Tuning a nanobody against a DUF4265 protein

The nanobody in this post covers a patch of a DUF4265 domain-containing protein where strands rich in aromatic and aliphatic side chains meet an acidic stretch of helix and several loops.

Target: MTALQVIELFAGTSPDGEPVVERLQVRVNEDDSCQLVRSPAFIKGIASGDTIKVNTEKQEFELVKRSGNLAIRVFCRGDSAAVSDRLTPQLEKLGGELDLESPRLLVYSIHVSCGFATIEKILDSVCDGANSVWYYGNVYDPQDGQTPLNWWQDILKPE

Starting nanobody: QVQLQESGGGLVQPGGSLRLSCAASGFTSYYVGDSWVRQAPGEGREWVSSILIGRGYIYYADSVKGRFTIARDNVKNTLYLLMDSLKSDDTAVYYCARLVIDIDLGGLDYWGQGTQVTVSS

Structure prediction before any mutation:
């Protein structure tokens, strides 16, 4: 039985050069590993349900186990509610969840078994590349933003 | 300090072509995508095209589809807009913009100073 706790992890550097942290809700396991309750809005490489080990002194983490969820972020230049009204029901039909809704940002979690093509078709049907854009939080290498991490290959080919 | 610098604008006849460039400096690798936006005299800004990080998802406004091509050279950190079959309606100042997601401010677009494109005989 685990209680919800809040941790702070280094999320990157602001345009002004200042370090930025993101506060995340986790469930702490008996071995002190943490399971993410929601996909982060800013921290890259992890998603809802992932298990991490946290270094609180450095505000860093080590990935222990992936849940199989994709983290999807949607930035909206206008009101995010308009985008959410079109997008959220479609993703929820596939078992996706809205993890964060703020005026400019939506964050979703959806299991990779739903298929990249299916998920991306829905996202592209709502996001126009101008007033709303979507991007993954945990598909590409955080350092270059372009190299696939390919962790889903092990999940999608179990047997 | 972050900076975007456009170049390649000029005067061209209808049906002509231009290639715009936008050199980026001072940015980290944590951005969402790059865009071209134009502003004709007396009008608001009109989005032209975007290219997103990752798989390089590319979007065009209907007014430029089939005539304009967006591209990005990651080695040179330079964004391009190839403009073919130019029309008088394409006359505008063209800006490049880079979308950075800032945890404190949400989304933050950085803009260049613009380059003038004039299509006239």
């Amino acid at each position: 039985m685990t209680a919800l706790q809040v941790i702070e992890l280094f999320a990157g550097t602001s345009p002004d050069g200042e370090p930025v942290v993101e506060r995340l809700q986790v469930r702490v396991n008996e071995d002190d590993s943490c399971q993410l309750v929601r996909s982060p809005a800013f921290i890259k490489g992890i998603a809802s349900g992932d298990t991490i080990k946290v270094n609180t002194e450095k505000q860093e983490f080590e990935l222990v186990k992936r849940s199989g969820n994709l983290a999807i972020r949607v930035f909206c230049r206008g009101d995010s509610a308009a985008v959410s009204d079109r997008l959220t029901p479609q993703l929820e039909k596939l078992g996706g969840e809205l993890d964060l809704e703020s005026p400019r940002l939506l964050v979703y979690s959806i299991h990779v078994s739903c298929g990249f093509a299916t998920i991306e078709k829905i996202l592209d049907s709502v996001c126009d590349g101008a007033n709303s854009v979507w991007y993954y939080g945990n598909v590409y290498d955080p350092q270059d933003g372009q190299t696939p991490l390919n962790w889903w290959q092990d999940i999608l080919k179990p047997e | 300090q972050v900076q975007l610098q456009e170049s390649g604008g000029g005067l061209v006849q209808p049906g002509g072509s231009l290639r715009l460039s936008c050199a980026a400096s001072g940015f980290t690798s944590y951005y969402v995508g790059d865009s071209w936006v134009r502003q004709a005299p007396g009008e608001g800004r009109e989005w032209v095209s975007s290219i997103l990080i990752g798989r390089g998802y590319i979007y065009y406004a209907d007014s430029v589809k089939g005539r304009f091509t967006i591209a990005r050279d990651n080695v040179k950190n330079t964004l391009y807009l190839l403009m073919d079959s130019l029309k008088s309606d394409d006359t505008a100042v063209y800006y490049c913009a880079r979308l950075v997601i800032d945890i404190d401010l949400g989304g933050l677009d950085y803009w260049g100073q613009g380059t003038q494109v004039t299509v006239s005989s």

The structures and outcomes below are all model predictions, untested by experiment. Residues are numbered sequentially along each chain, without an antibody numbering scheme. Each candidate adds one mutation to the working design, the best so far, and is compared with it.

1. L to D at position 52, in CDR2, is expected to hurt badly. The binder's L52 rests against target V133, whereas the aspartate version has no reliably predicted binding pose. Burying a charge against a hydrophobic strand residue is probably too costly, and leucine stays.

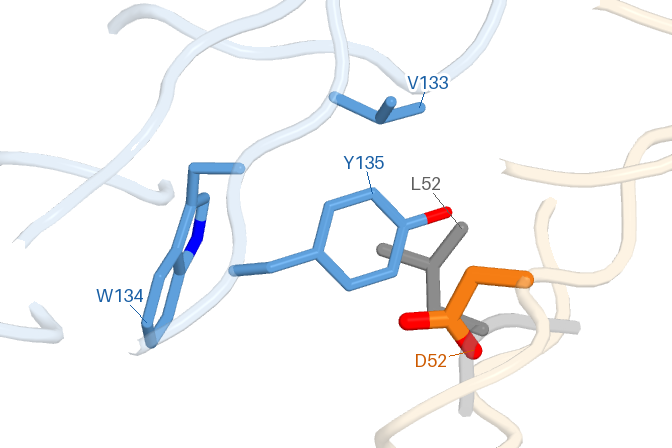
L to D at position 52 near target V133, W134 and Y135, with the old side chain in gray, the new one in orange and target residues in blue. Each close-up shows one of several predicted models, with close polar atoms joined by dashes; the text follows the consensus of the predictions, so the two can differ.

2. V to G at position 32, in CDR1, ranks far worse. Valine lies against the ring of target Y135, and with glycine the nanobody cannot be placed with confidence. Glycine removes the hydrophobic side chain and may also loosen the loop.

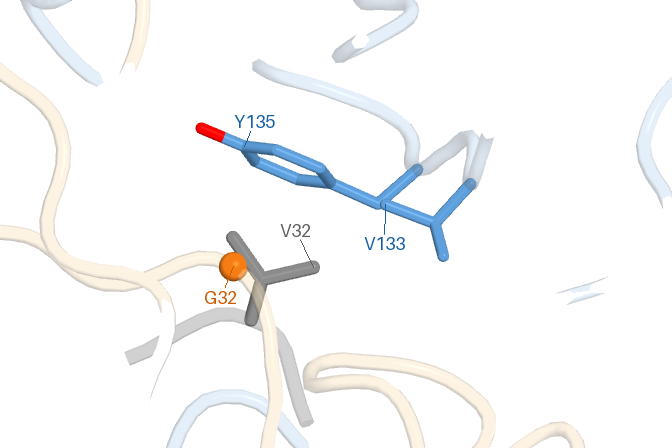
V to G at position 32, beside target V133 and Y135.

3. Y to K at position 57, in CDR2, is expected to give a much stronger binder. Tyrosine hydrogen-bonds to target E120 and leans on W134, while lysine forms a salt bridge with D124. The binder's Y59 loses its hydrogen bond to D124, but its R55 gains contacts with D124 and W134, and its I53 reaches target Q146. Another positive charge seems to suit the acidic helix. This candidate becomes the working design.

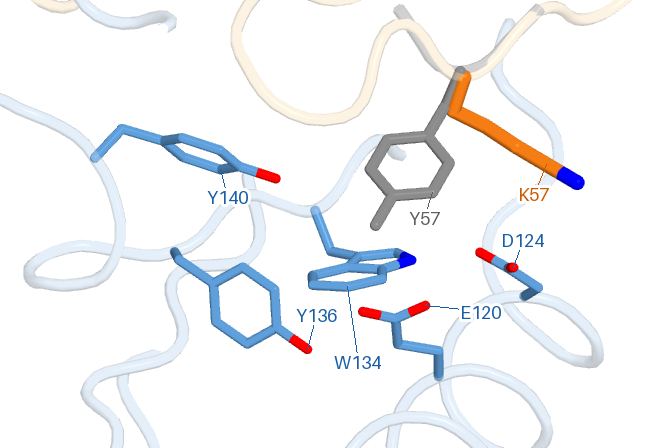
Y to K at position 57, with target E120, D124 and W134.

4. G to S at position 54, in CDR2, is predicted to be very damaging. Glycine makes a backbone-to-backbone hydrogen bond with target G145. Serine only grazes G145 and nearby tyrosines, and the pose shifts, pulling binder I53 off target G145 and Q146. New CDR1 hydrogen bonds do not make up for it. Such a close backbone approach probably leaves no room for a side chain.

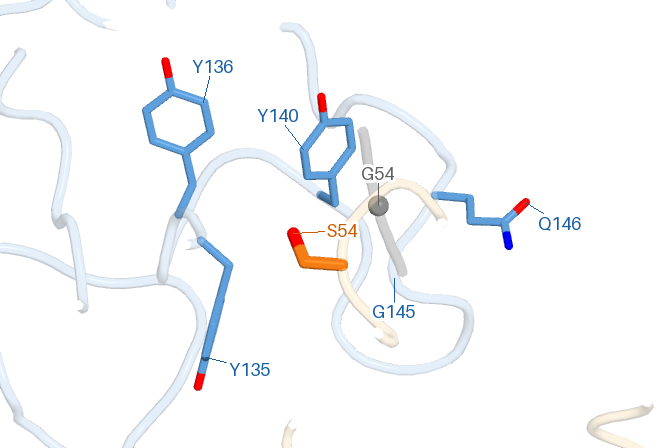
G to S at position 54, among target Y135, Y136, Y140 and G145.

5. D to R at position 109, in CDR3, should hurt considerably, according to the prediction. Aspartate forms a salt bridge with target R77, while arginine finds no lasting partner. The likely cause is that an attractive pair has become two like charges.

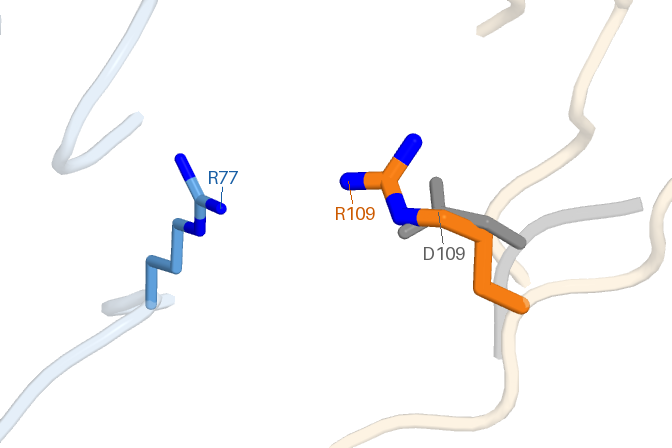
D to R at position 109, with target R77.

6. K to L at position 57 ranks far below the working design. Leucine sits against target W134 but gives up the salt bridge to D124. Tyrosine also touches W134 and also trails lysine, which suggests that charge matters more here than hydrophobic contact.

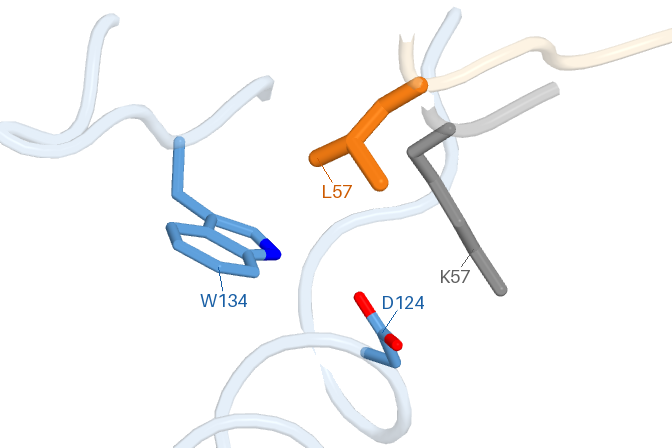
K to L at position 57, near target D124 and W134.

7. R to S at position 55, in CDR2, is expected to give a weaker binder. Arginine pairs with target D124, lies along W134, Y136 and Y140, and has a backbone hydrogen bond with Y140. Serine merely brushes Y140 and appears too short to span the aromatic cluster and the helix.

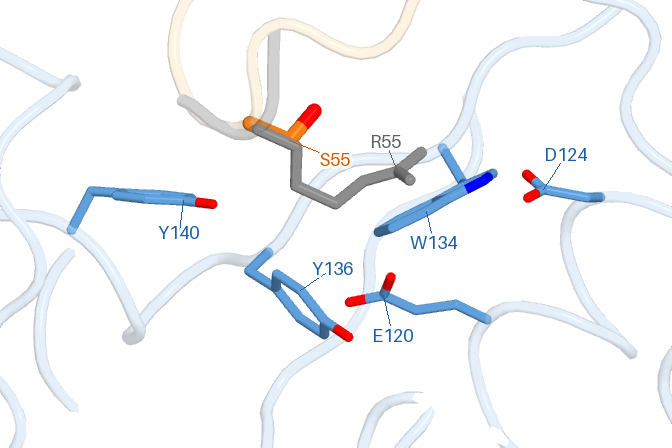
R to S at position 55, with target D124, W134, Y136 and Y140.

8. D to Y at position 109 is predicted to be highly damaging. The salt bridge to target R77 dwindles to a faint touch, and binder S50 loses its hydrogen bond to the backbone of target G129. Since a neutral replacement fares poorly as well as a positive one, the negative charge itself seems important.

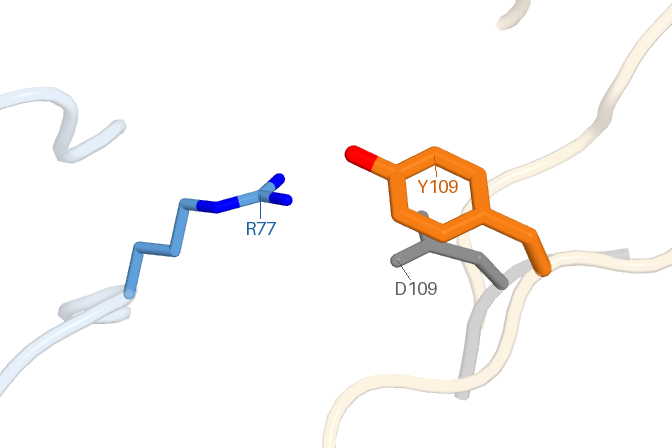
D to Y at position 109, beside target R77.

9. I to P at position 53, in CDR2, ranks worse. Isoleucine covers target G145 and Q146, whereas proline hardly reaches G145. Binder R55 also slips off target Y136 and Y140, so proline's constrained backbone may distort this part of the loop.

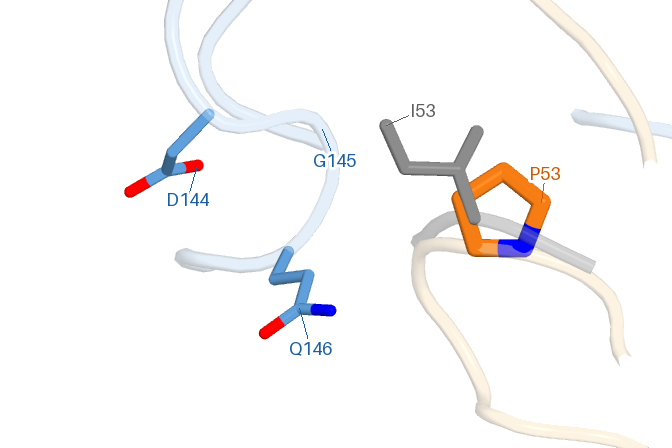
I to P at position 53, next to target D144, G145 and Q146.

10. R to M at position 55 is expected to make a much weaker binder. Methionine keeps contact with target Y140 but loses W134, Y136 and the D124 salt bridge. Taken with the serine result, this suggests that the site needs arginine's charged tip as well as its length.

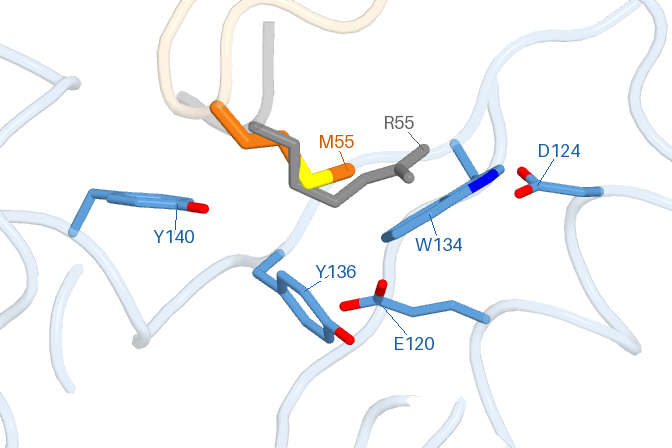
R to M at position 55, near target D124, W134, Y136 and Y140.

11. L to T at position 105, in the binder's CDR3, is expected to help. Leucine has no consistent contact with the target, and threonine only skims target F75 and R104. Meanwhile binder R55 loses target Y136, and binder I101 loses F75. These contacts do not explain the gain. The mutation joins K57 in the working design.

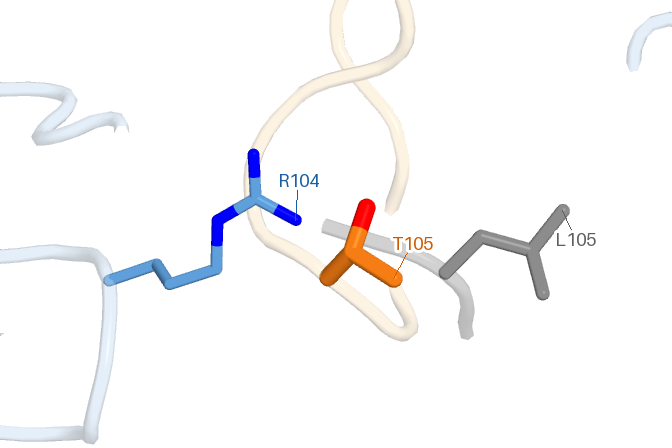
L to T at binder position 105, with target R104.

12. L to S at position 99, in CDR3, ranks much worse. Like leucine, serine contacts target F75, and it adds a hydrogen bond to R77. However, the pose shifts and binder I53 comes away from target G145 and Q146. Leucine's bulk may seat the nanobody in a way that an extra hydrogen bond cannot.

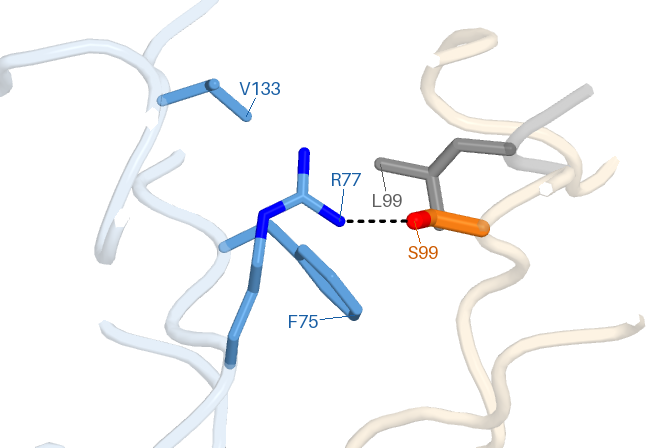
L to S at position 99, among target F75, R77 and V133.

13. I to P at position 101, in CDR3, is predicted to be advantageous. Isoleucine touches target F42 and Y135. Proline keeps only F42, while binder V2 gains a contact with target P15. The ring may hold CDR3 in a favorable shape, and the mutation is carried forward.

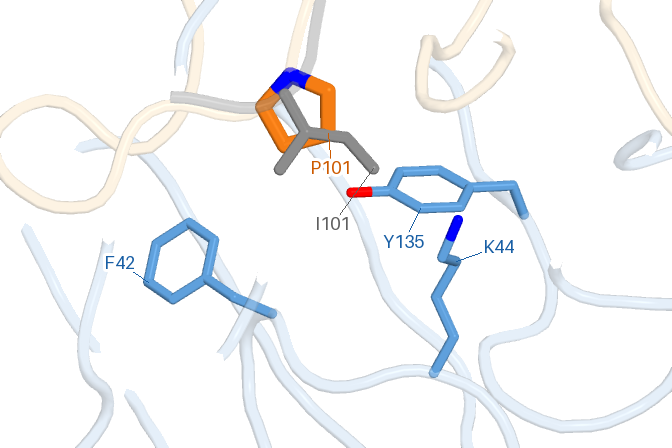
I to P at position 101, with target F42, K44 and Y135.

14. P to W at position 101 is expected to hurt a great deal. Tryptophan keeps target F42 and adds K44, R73 and Y135, but binder V2 loses target P15. The wider contact does not account for the drop, though a bulky ring may crowd the site or give up the shape that proline imposes. Proline stays.

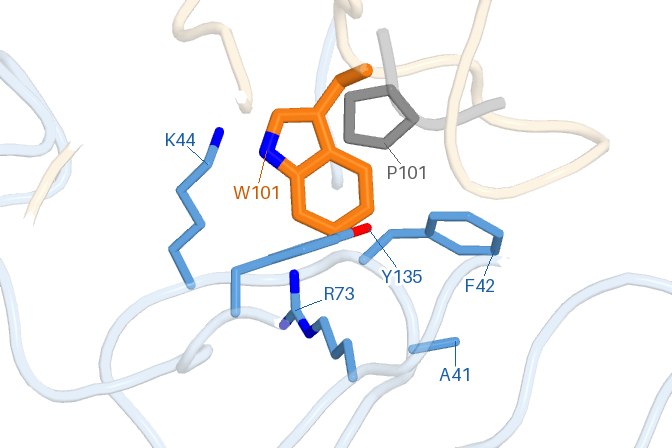
P to W at position 101, among target F42, K44, R73 and Y135.

15. G to A at position 106, in CDR3, is predicted to be tolerated, ranking about level with the working design. Glycine lightly touches target F42, F75 and L105, while alanine settles against F75 and R104. There seems to be room for a methyl group but no clear reward, so glycine is retained.

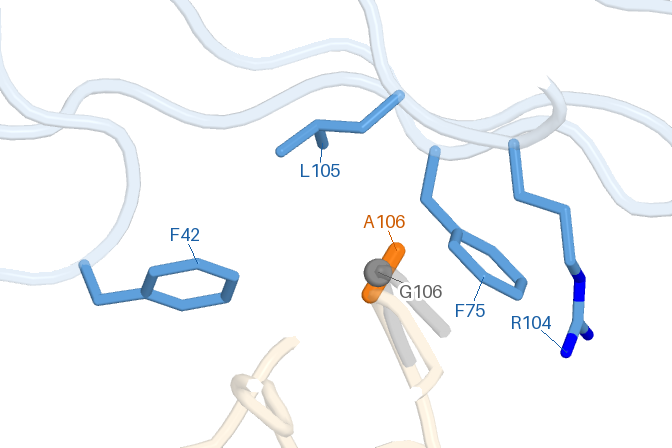
G to A at position 106, near target F42, F75, R104 and L105.

The best design overall is candidate 13, which combines Y to K at position 57, L to T at position 105 and I to P at position 101. It ranks far better than the start, and its interface is predicted with confidence.

Final nanobody: QVQLQESGGGLVQPGGSLRLSCAASGFTSYYVGDSWVRQAPGEGREWVSSILIGRGKIYYADSVKGRFTIARDNVKNTLYLLMDSLKSDDTAVYYCARLVPDIDTGGLDYWGQGTQVTVSS

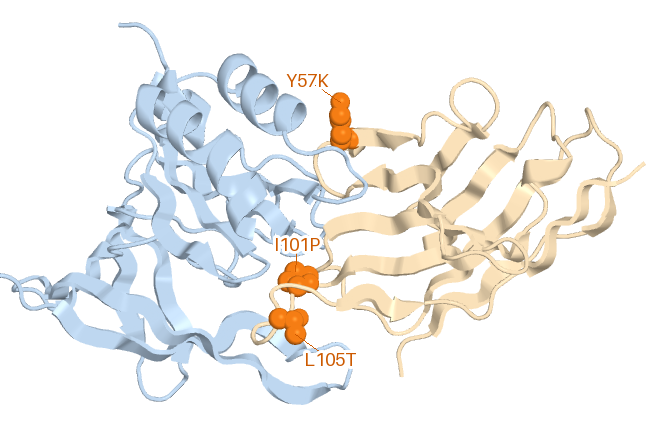
The final complex, with the target in pale blue, the nanobody in pale orange and the side chains that differ from the start as orange spheres.

The predictions favor a binder that matches this target's charges. Facing the helix that carries E120 and D124, they prefer arginine at binder position 55 and lysine at 57, although in the final model it is R55 that holds both salt bridges. Opposite target R77, they prefer aspartate at 109.

They also favor hydrophobic side chains over the strands, with binder V32 on Y135, L52 on V133 and L99 on F75. The target loop around G145 is best met by isoleucine at 53 and glycine at 54. In CDR3, a compact proline at 101 suits target F42, threonine outranks leucine at 105, and position 106 accepts glycine or alanine.

The changes to avoid, on these predictions, are removing or reversing the paired charges, making the hydrophobic anchors small or polar, putting proline at 53, and adding bulk at 54 or 101, even when the new side chain touches more of the target.